The target was a helix-turn-helix domain-containing protein from Morganellaceae.

Target sequence (residues unprefixed): MNIGRALDICLERRRMSKSELARLSTLSKSYLTRLTNNERVPNLETLEKICHALNVPLSIFIFLSSDNSEIENISQSLKDKMDGILQELLEEDDEIQLPK

Starting antibody Fv (heavy chain H:, light chain L:, each numbered sequentially): VH: EVQLVESGGGLVQPGGSLRLSCAASGFTLSDYLMHWVRQAPGKGLEWVASIMARFSSTSYADSVKGRFTISADTSKNTAYLQMNSLRAEDTAVYYCARDGADYENDDDDQDYIAYWGQGTLVTVSS VL: DIQMTQSPSSLSASVGDRVTITCRASQSIDDDLAWYQQKPGKAPKLLIYSASSLQSGVPSRFSGSRSGTDFTLTISSLQPEDFATYYCQQRYGRPRTFGQGTKVEIK

In silico complex, binder last:
């Protein structure tokens, strides 16, 4: 599981800095940096805070964090469909106002 | 009981190489962020490199990038610092160190270096 | 890099004195600061974490405080075993940087 990759992808798609995520999730920037560097793994409650602040469903975040070996047995056609769904869901989140 | 034992220090000529070892006991090394911190004679502490072996995550100070490589052998519960192209300014006592909490703990209060070895001296001199 | 500036670089004090050492960060670092004690020939020892929290086993005469980007280590009544060099370290940013140290000499 690669939490750092998933977090980097979500931050880029949301055009959100680690500082902004820290403010929105009430986590420290230093903790988020450890996550992006793959030095820590959050518990479920903390992961839910992060996903809420990113406006990304937890299930999508977990999928993004999956290693290649974890998804290796899924057909390429299914992976392509899932990527398409992810892109649509992330783009549609532009209709949802981020909390201030 | 947590113990960190460094070895591999010695006298080496400029341009030479050494490999430092940090044998860990009382914990599983791959579960913790491990560090090398050095101290030149009569000088302050300087962070050199870190490794989280479970995730193959490494980082280096700018002063050693490209010359030093941090690694770990989880079967031996040992971290290493391969030092190449050594310079006189690399002369220091090198400490192995560990953060207070493992990779699963989200208690920020334990993300400080809490355990240190006794150090091993590296002298780079003609 | 976040610079940590300690003052003074050294001081001399008598047993029983109140000693203060300061560390200034070059930017805001929240409470992400630790204090270490190092005796000659020994590895550093963690005293204070999160700016003001006392590490287990550390005598209560040690305390830490913060005012903005200025951090203070205080020894309320200096003891002979407190002869050492003291370092601050920030963990807010990467790399985790140390102050240059403050040597405390006991008369």
């Amino acid at each position: 599981m690669n939490i750092g990759r998933a977090l980097d992808i979500c931050l880029e798609r949301r055009r959100m800095s680690k500082s902004e995520l820290a403010r929105l999730s009430t986590l420290s920037k230093s903790y988020l940096t450890r996550l992006t560097n793959n030095e820590r793994v959050p518990n479920l409650e903390t992961l839910e805070k992060i996903c809420h602040a990113l406006n990304v469903p937890l299930s999508i975040f977990i999928f993004l964090s999956s290693d290649n070996s974890e998804i290796e047995n899924i057909s390429q056609s299914l992976k392509d469909k899932m990527d398409g769904i992810l892109q649509e869901l992330l783009e549609e989140d532009d209709e949802i106002q981020l909390p201030k | 009981e947590v113990q960190l034992v460094e070895s591999g220090g010695g006298l080496v000529q400029p341009g030479g190489s050494l490999r430092l070892s940090c044998a860990a006991s009382g914990f599983t090394l791959s579960d913790y962020l491990m560090h090398w911190v050095r101290q030149a004679p009569g000088k302050g502490l300087e962070w050199v490199a870190s490794i989280m072996a479970r995730f193959s995550s490494t980082s280096y100070a700018d002063s050693v990038k490209g010359r030093f490589t941090i690694s770990a052998d989880t079967s031996k519960n040992t971290a290493y610092l391969q030092m190449n192209s050594l310079r006189a300014e690399d002369t220091a006592v090198y400490y192995c160190a560990r953060d207070g909490a493992d990779y699963e703990n989200d208690d920020d209060d334990q993300d400080y270096i809490a355990y240190w070895g006794q150090g091993t001296l590296v002298t780079v001199s003609s | 890099d976040i610079q940590m500036t300690q003052s003074p670089s050294s001081l001399s004090a008598s047993v029983g004195d109140r000693v203060t050492i300061t560390c200034r960060a070059s930017q805001s670092i929240d409470d992400d600061l630790a204090w270490y004690q190092q005796k000659p020939g020994k590895a550093p020892k963690l005293l204070i974490y999160s700016a003001s929290s006392l590490q287990s086993g550390v005598p209560s005469r040690f305390s830490g405080s913060r005012s903005g980007t200025d951090f203070t280590l205080t020894i309320s009544s200096l003891q002979p075993e407190d002869f050492a060099t003291y370092y601050c370290q920030q963990r807010y940013g990467r790399p985790r940087t140390f102050g240059q140290g403050t040597k405390v000499e006991i008369k």

All structures and outcomes here came from computer prediction, and real binding may differ.

## Variant 1: H:L33S

We began with H:L33S, which ranked worse than the starting design, our first reference. In CDR-H1, the leucine had rested against the target's E39. Serine was probably too short and polar to cover that side chain, though the variant could not be placed reliably enough to check.

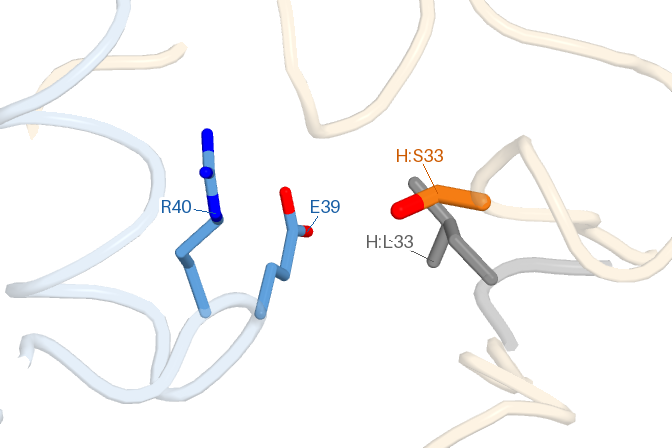
H:L33S near E39 and R40, with the old side chain gray, the new one orange and target residues blue. These views use one predicted model apiece and draw its polar contacts as dashes; the text counts only contacts that most of the models share.

## Variant 2: H:L33G, H:M52F, H:D106G

With H:L33G, H:M52F and H:D106G, predicted binding was weaker. H:L33 and CDR-H2's H:M52 had both leaned on E39, while H:D106 in CDR-H3 had touched Y31 and hydrogen-bonded to N43 and T46. The new arrangement was uncertain, but glycines had no side chains to maintain those contacts.

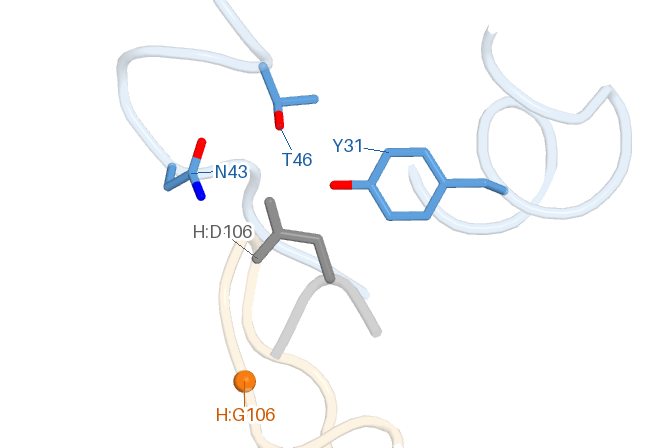
H:D106G overlaid on the reference pose, near Y31, N43 and T46.

## Variant 3: H:D99E, L:D32N, L:R94W

Together, H:D99E, L:D32N and L:R94W were predicted to destabilize the complex. Originally, H:D99 in CDR-H3 formed a salt bridge with R40, L:D32 in CDR-L1 hydrogen-bonded to S30, and L:R94 in CDR-L3 paired with E39. Removing charges may have hurt, but no dependable structure emerged to show it.

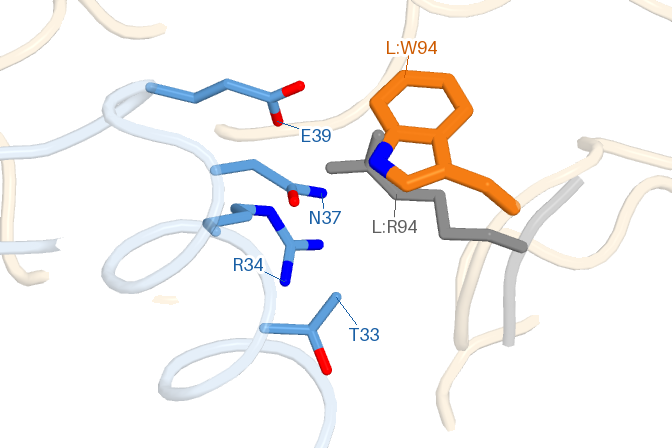
L:R94W overlaid on the reference pose, near T33, R34, N37 and E39.

## Variant 4: H:M52N, L:R91T, L:R94K

Next came H:M52N, L:R91T and L:R94K, which ranked worse. Threonine removed a positive charge in CDR-L3 near the target's R34, which might have seemed helpful. But both residues replaced alongside it had contacted E39, and with the binding geometry unresolved, the cause stayed open.

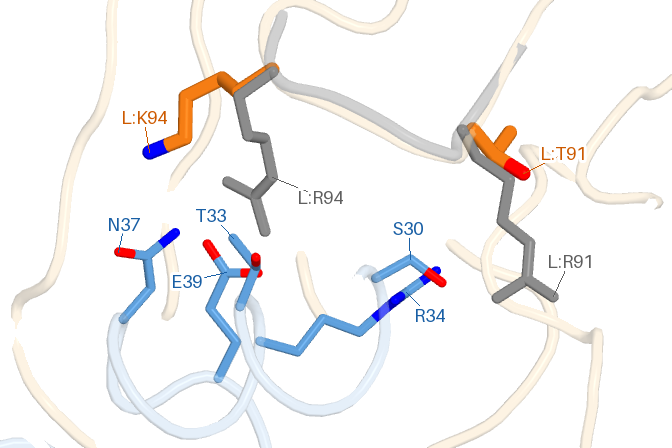
L:R94K and L:R91T overlaid on the reference pose, near S30, T33, R34, N37 and E39.

## Variant 5: H:Y103I

On its own, H:Y103I ranked better and became the reference. Like the tyrosine, this CDR-H3 isoleucine lay against V41 and made a backbone-to-backbone hydrogen bond with it. The gains appeared elsewhere: H:M52 reached R40, and L:R91 settled against R34 with a backbone hydrogen bond. The smaller hydrophobic side chain may have let the surrounding loops fit more closely.

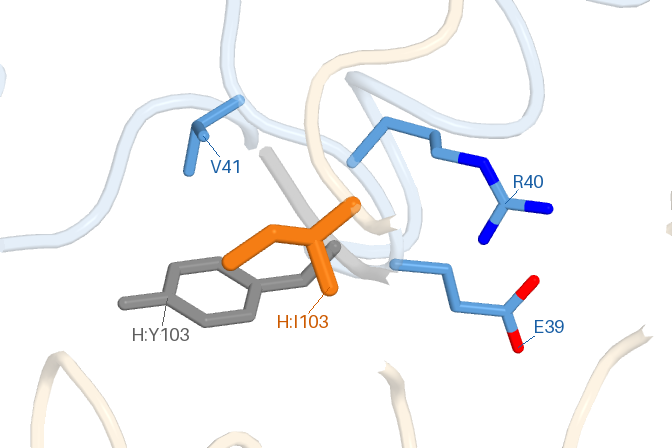
H:Y103I beside E39, R40 and V41.

## Variant 6: H:L33F, H:D111T, L:R94S

For H:L33F, H:D111T and L:R94S, predicted binding was weaker. Phenylalanine reached beyond E39 to R34 and R40, and serine still contacted N37, as L:R94 did in this reference. However, threonine gave up the salt bridge from CDR-H3's H:D111 to R40 and touched S30 instead. The binder shifted, forming salt bridges elsewhere but losing CDR-H2 contacts with E39, R40 and V41. The new contacts apparently did not compensate.

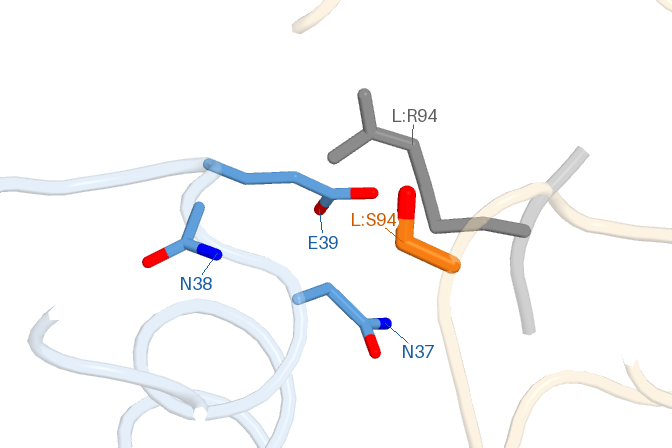
L:R94S beside N37, N38 and E39.

## Variant 7: H:L33F, H:D99F, H:I103G

The combination H:L33F, H:D99F and H:I103G ranked far worse. It removed the acid paired with R40 and the side chain against V41, and put a ring beside E39. Crowding and a floppier CDR-H3 were plausible causes, though the predicted placement was unreliable.

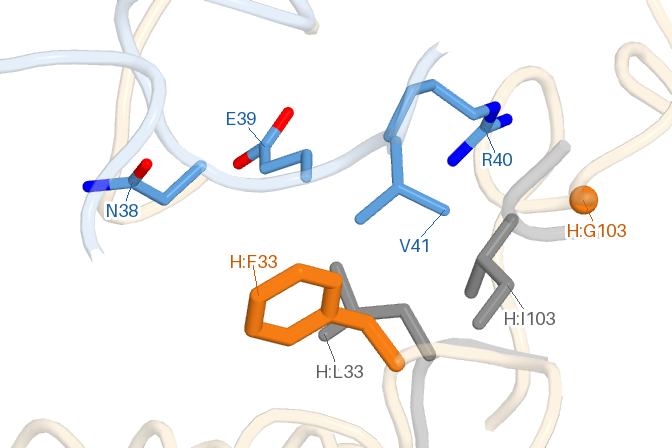
H:I103G and H:L33F overlaid on the reference pose, near N38, E39, R40 and V41.

## Variant 8: H:F55L, L:D32E, L:R94K

H:F55L, L:D32E and L:R94K were predicted to stabilize the complex, and all were carried forward. Leucine preserved CDR-H2's contact with V41. Glutamate kept the salt bridge that L:D32 had by now formed with R34, but dropped the S30 hydrogen bond. Lysine stayed against N37 without bonding to its backbone. Elsewhere, H:N105 gained a backbone hydrogen bond to R40, while H:D99 lost its bridge there. These trades did not clearly explain the improvement.

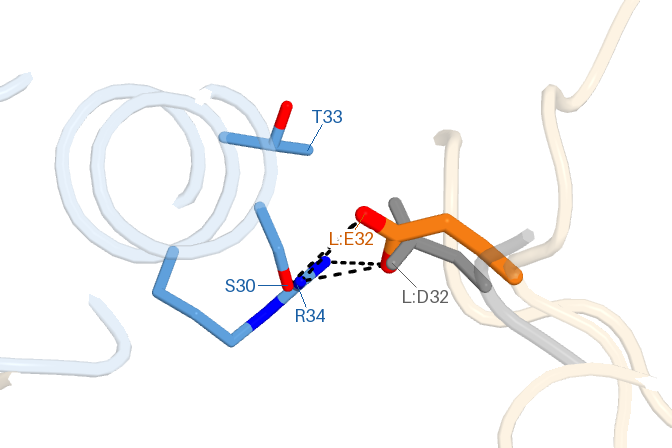
L:D32E beside S30, T33 and R34.

## Variant 9: H:N105Y, H:D111W, L:K94Q

With H:N105Y, H:D111W and L:K94Q, predicted binding was much weaker. Both CDR-H3 residues had engaged R40, and L:K94 had touched N37. No trustworthy arrangement emerged, but tryptophan could not reproduce the aspartate's salt bridge, and the added rings may have crowded R40.

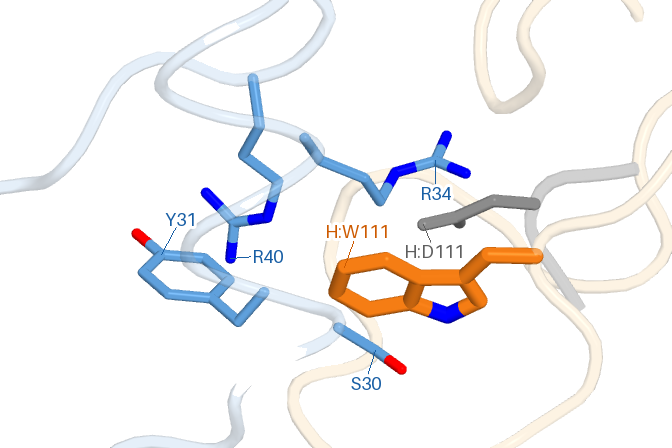
H:D111W near S30, Y31, R34 and R40.

## Variant 10: H:M52N, H:E104Y, H:N105S

H:M52N, H:E104Y and H:N105S left the ranking about the same, so the reference stayed. Asparagine traded methionine's contacts with E39, R40 and V41 for a hydrogen bond to the N38 backbone. Tyrosine lay against V41, which the glutamate had only grazed. Serine retained the backbone hydrogen bond to R40, an interaction needing no particular side chain. Gains and losses seemed to balance.

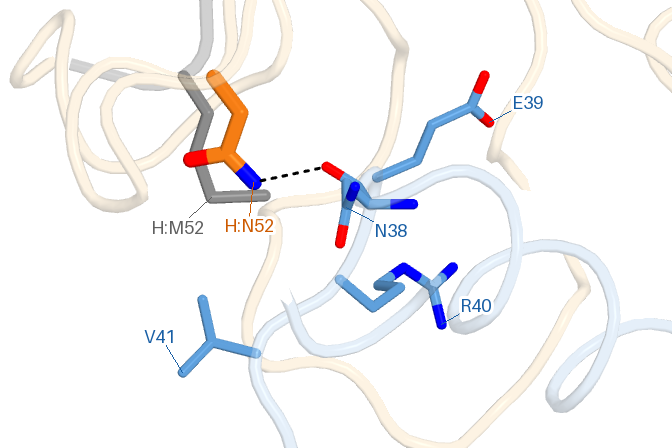
H:M52N beside N38, E39, R40 and V41.

## Variant 11: H:I103P, H:D106E, L:D30R

H:I103P, H:D106E and L:D30R ranked better, giving us a new reference. H:D106 had been touching only Y31. The longer glutamate lay along L27, Y31 and T46, hydrogen-bonded to T46 and formed a salt bridge with K49. Proline gave up the bond and packing with V41, while H:R54 reached V41 and H:L55 reached M1 and I3. In CDR-L1, arginine replaced a salt bridge to K29 with a like-charge approach. Glutamate's reach was an appealing explanation, although it was not tested alone.

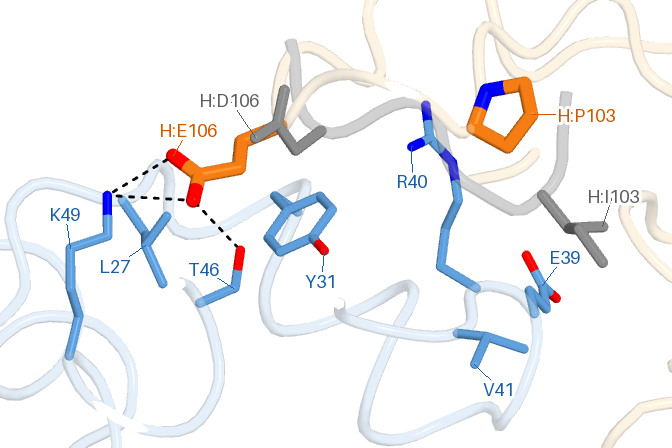
H:D106E and H:I103P with L27, Y31, E39, R40, V41, T46 and K49.

## Variant 12: H:P103G, H:E106T, H:D111L

H:P103G, H:E106T and H:D111L were predicted to destabilize the complex greatly. Glycine lost proline's faint contact with R40. Threonine still touched L27, Y31 and T46, and leucine lay against R34 and R40, but the T46 hydrogen bond and the bridges to K49 and R40 disappeared. Packing alone seemed a poor substitute for charge pairing.

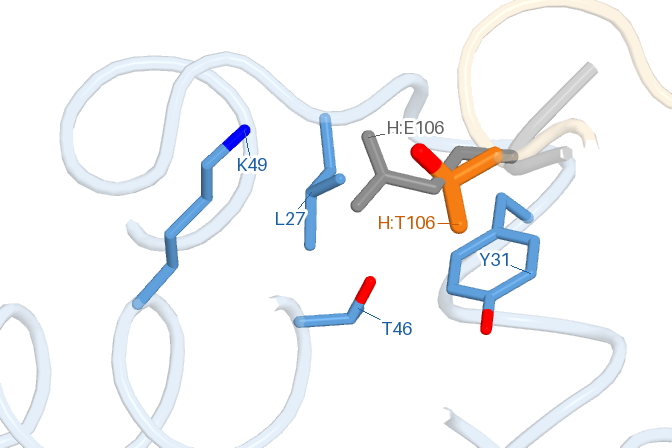
H:E106T beside L27, Y31, T46 and K49.

## Variant 13: L:R30D

The reversal L:R30D left predicted binding essentially unchanged and was not kept. Aspartate restored the K29 salt bridge, while H:D108 lost its contacts with S30. The bridge apparently offered little net benefit, suggesting that the heavy-chain mutations had driven the gain in variant 11.

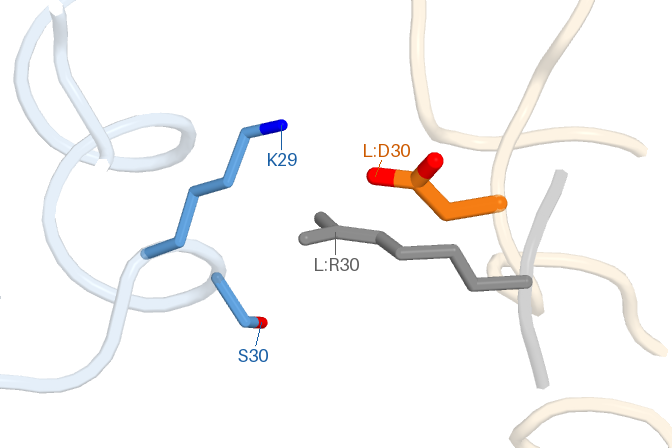
L:R30D beside K29 and S30.

## Variant 14: H:L55P, H:E106D, L:R91K

When H:L55P, H:E106D and L:R91K were combined, the design ranked far worse. H:L55 had bonded backbone-to-backbone with M1 and nestled among M1, I3, N38 and V41, while L:R91 had lain against R34. Proline lacks a backbone hydrogen to donate, and aspartate may have fallen short of K49. The structure was too uncertain to confirm either idea.

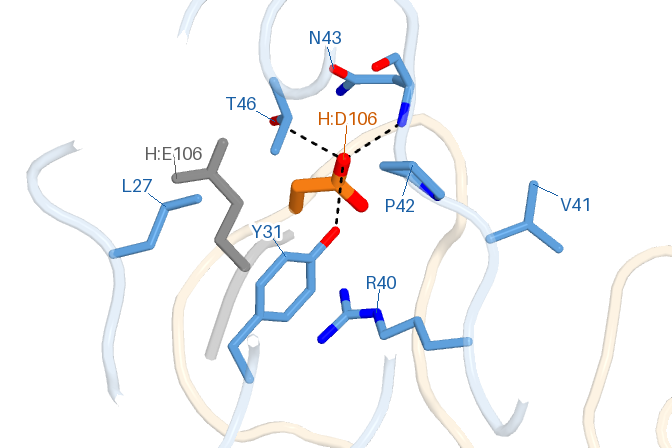
H:E106D near L27, Y31, R40, V41, P42, N43 and T46.

## Variant 15: H:D111F

Taken alone, H:D111F gave weaker predicted binding. The ring rested against R40, but the aspartate's salt bridge and its contact with R34 were gone. Threonine, tryptophan and leucine here had also appeared in lower-ranked variants, consistent with a preference for negative charge between these arginines.

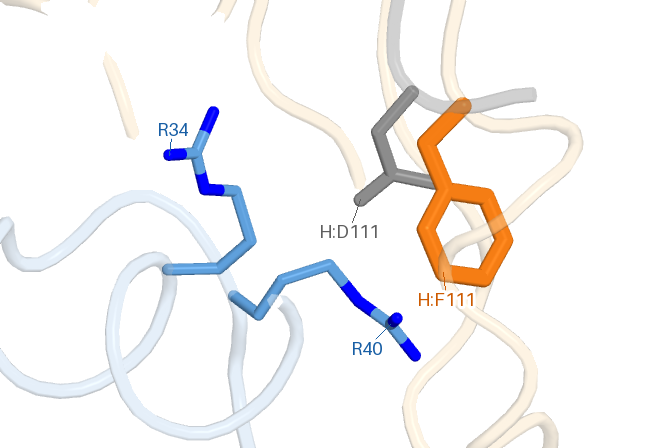
H:D111F beside R34 and R40.

## Variant 16: L:E32D

L:E32D ranked worse. The shorter acid lost the R34 salt bridge and merely brushed S30, and H:D111 also lost touch with R34. Aspartate had reached R34 in an earlier reference, so the extra length seemed to matter in this particular arrangement.

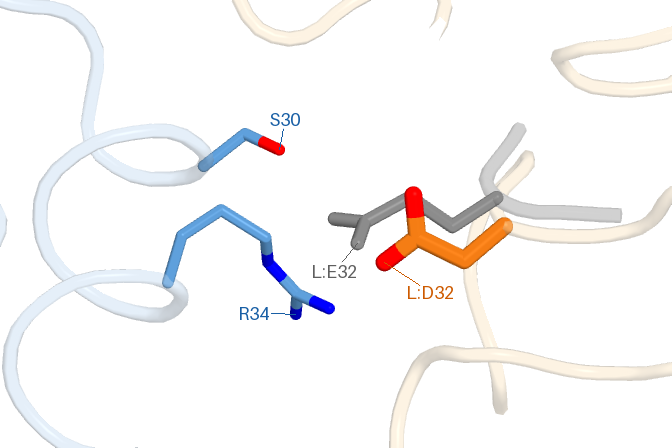
L:E32D beside S30 and R34.

## What the predictions favored

The best design was variant 11, which ranked far better than the start and had a confidently predicted interface. It carried H:F55L, H:Y103P, H:D106E, L:D30R, L:D32E and L:R94K.

Final sequence: VH: EVQLVESGGGLVQPGGSLRLSCAASGFTLSDYLMHWVRQAPGKGLEWVASIMARLSSTSYADSVKGRFTISADTSKNTAYLQMNSLRAEDTAVYYCARDGADPENEDDDQDYIAYWGQGTLVTVSS VL: DIQMTQSPSSLSASVGDRVTITCRASQSIRDELAWYQQKPGKAPKLLIYSASSLQSGVPSRFSGSRSGTDFTLTISSLQPEDFATYYCQQRYGKPRTFGQGTKVEIK

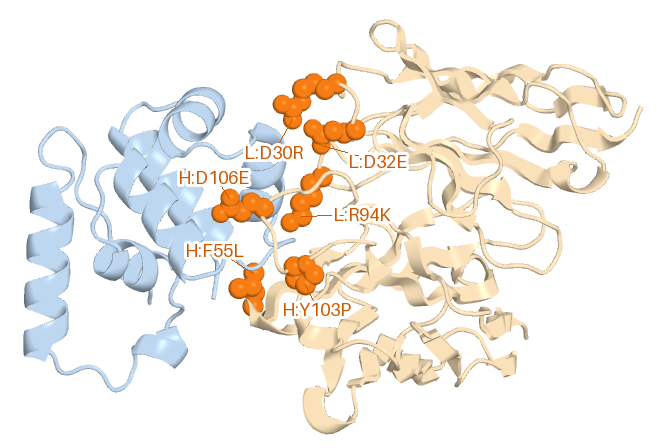
The final complex, with the target pale blue, the binder pale orange and side chains differing from the start as orange spheres.

Above all, the predictions favored acids that reached the target's basic residues: H:D111 for R40, L:E32 for R34 and, on less direct evidence, H:E106 for K49. H:D108 also paired with R34, and CDR-H3 backbone groups held R40. Around these sat aliphatic side chains, with H:L33 against E39 and H:L55 among M1, I3 and V41. At H:103, isoleucine outranked tyrosine, and proline was accommodated. Charge at L:30 mattered little.

The predictions argued against removing the acid at H:111, shortening the one at L:32 or shrinking H:L33 to serine. Glycine at H:103 and shortening H:E106 in the final design also looked unfavorable, though both were tested only alongside other mutations.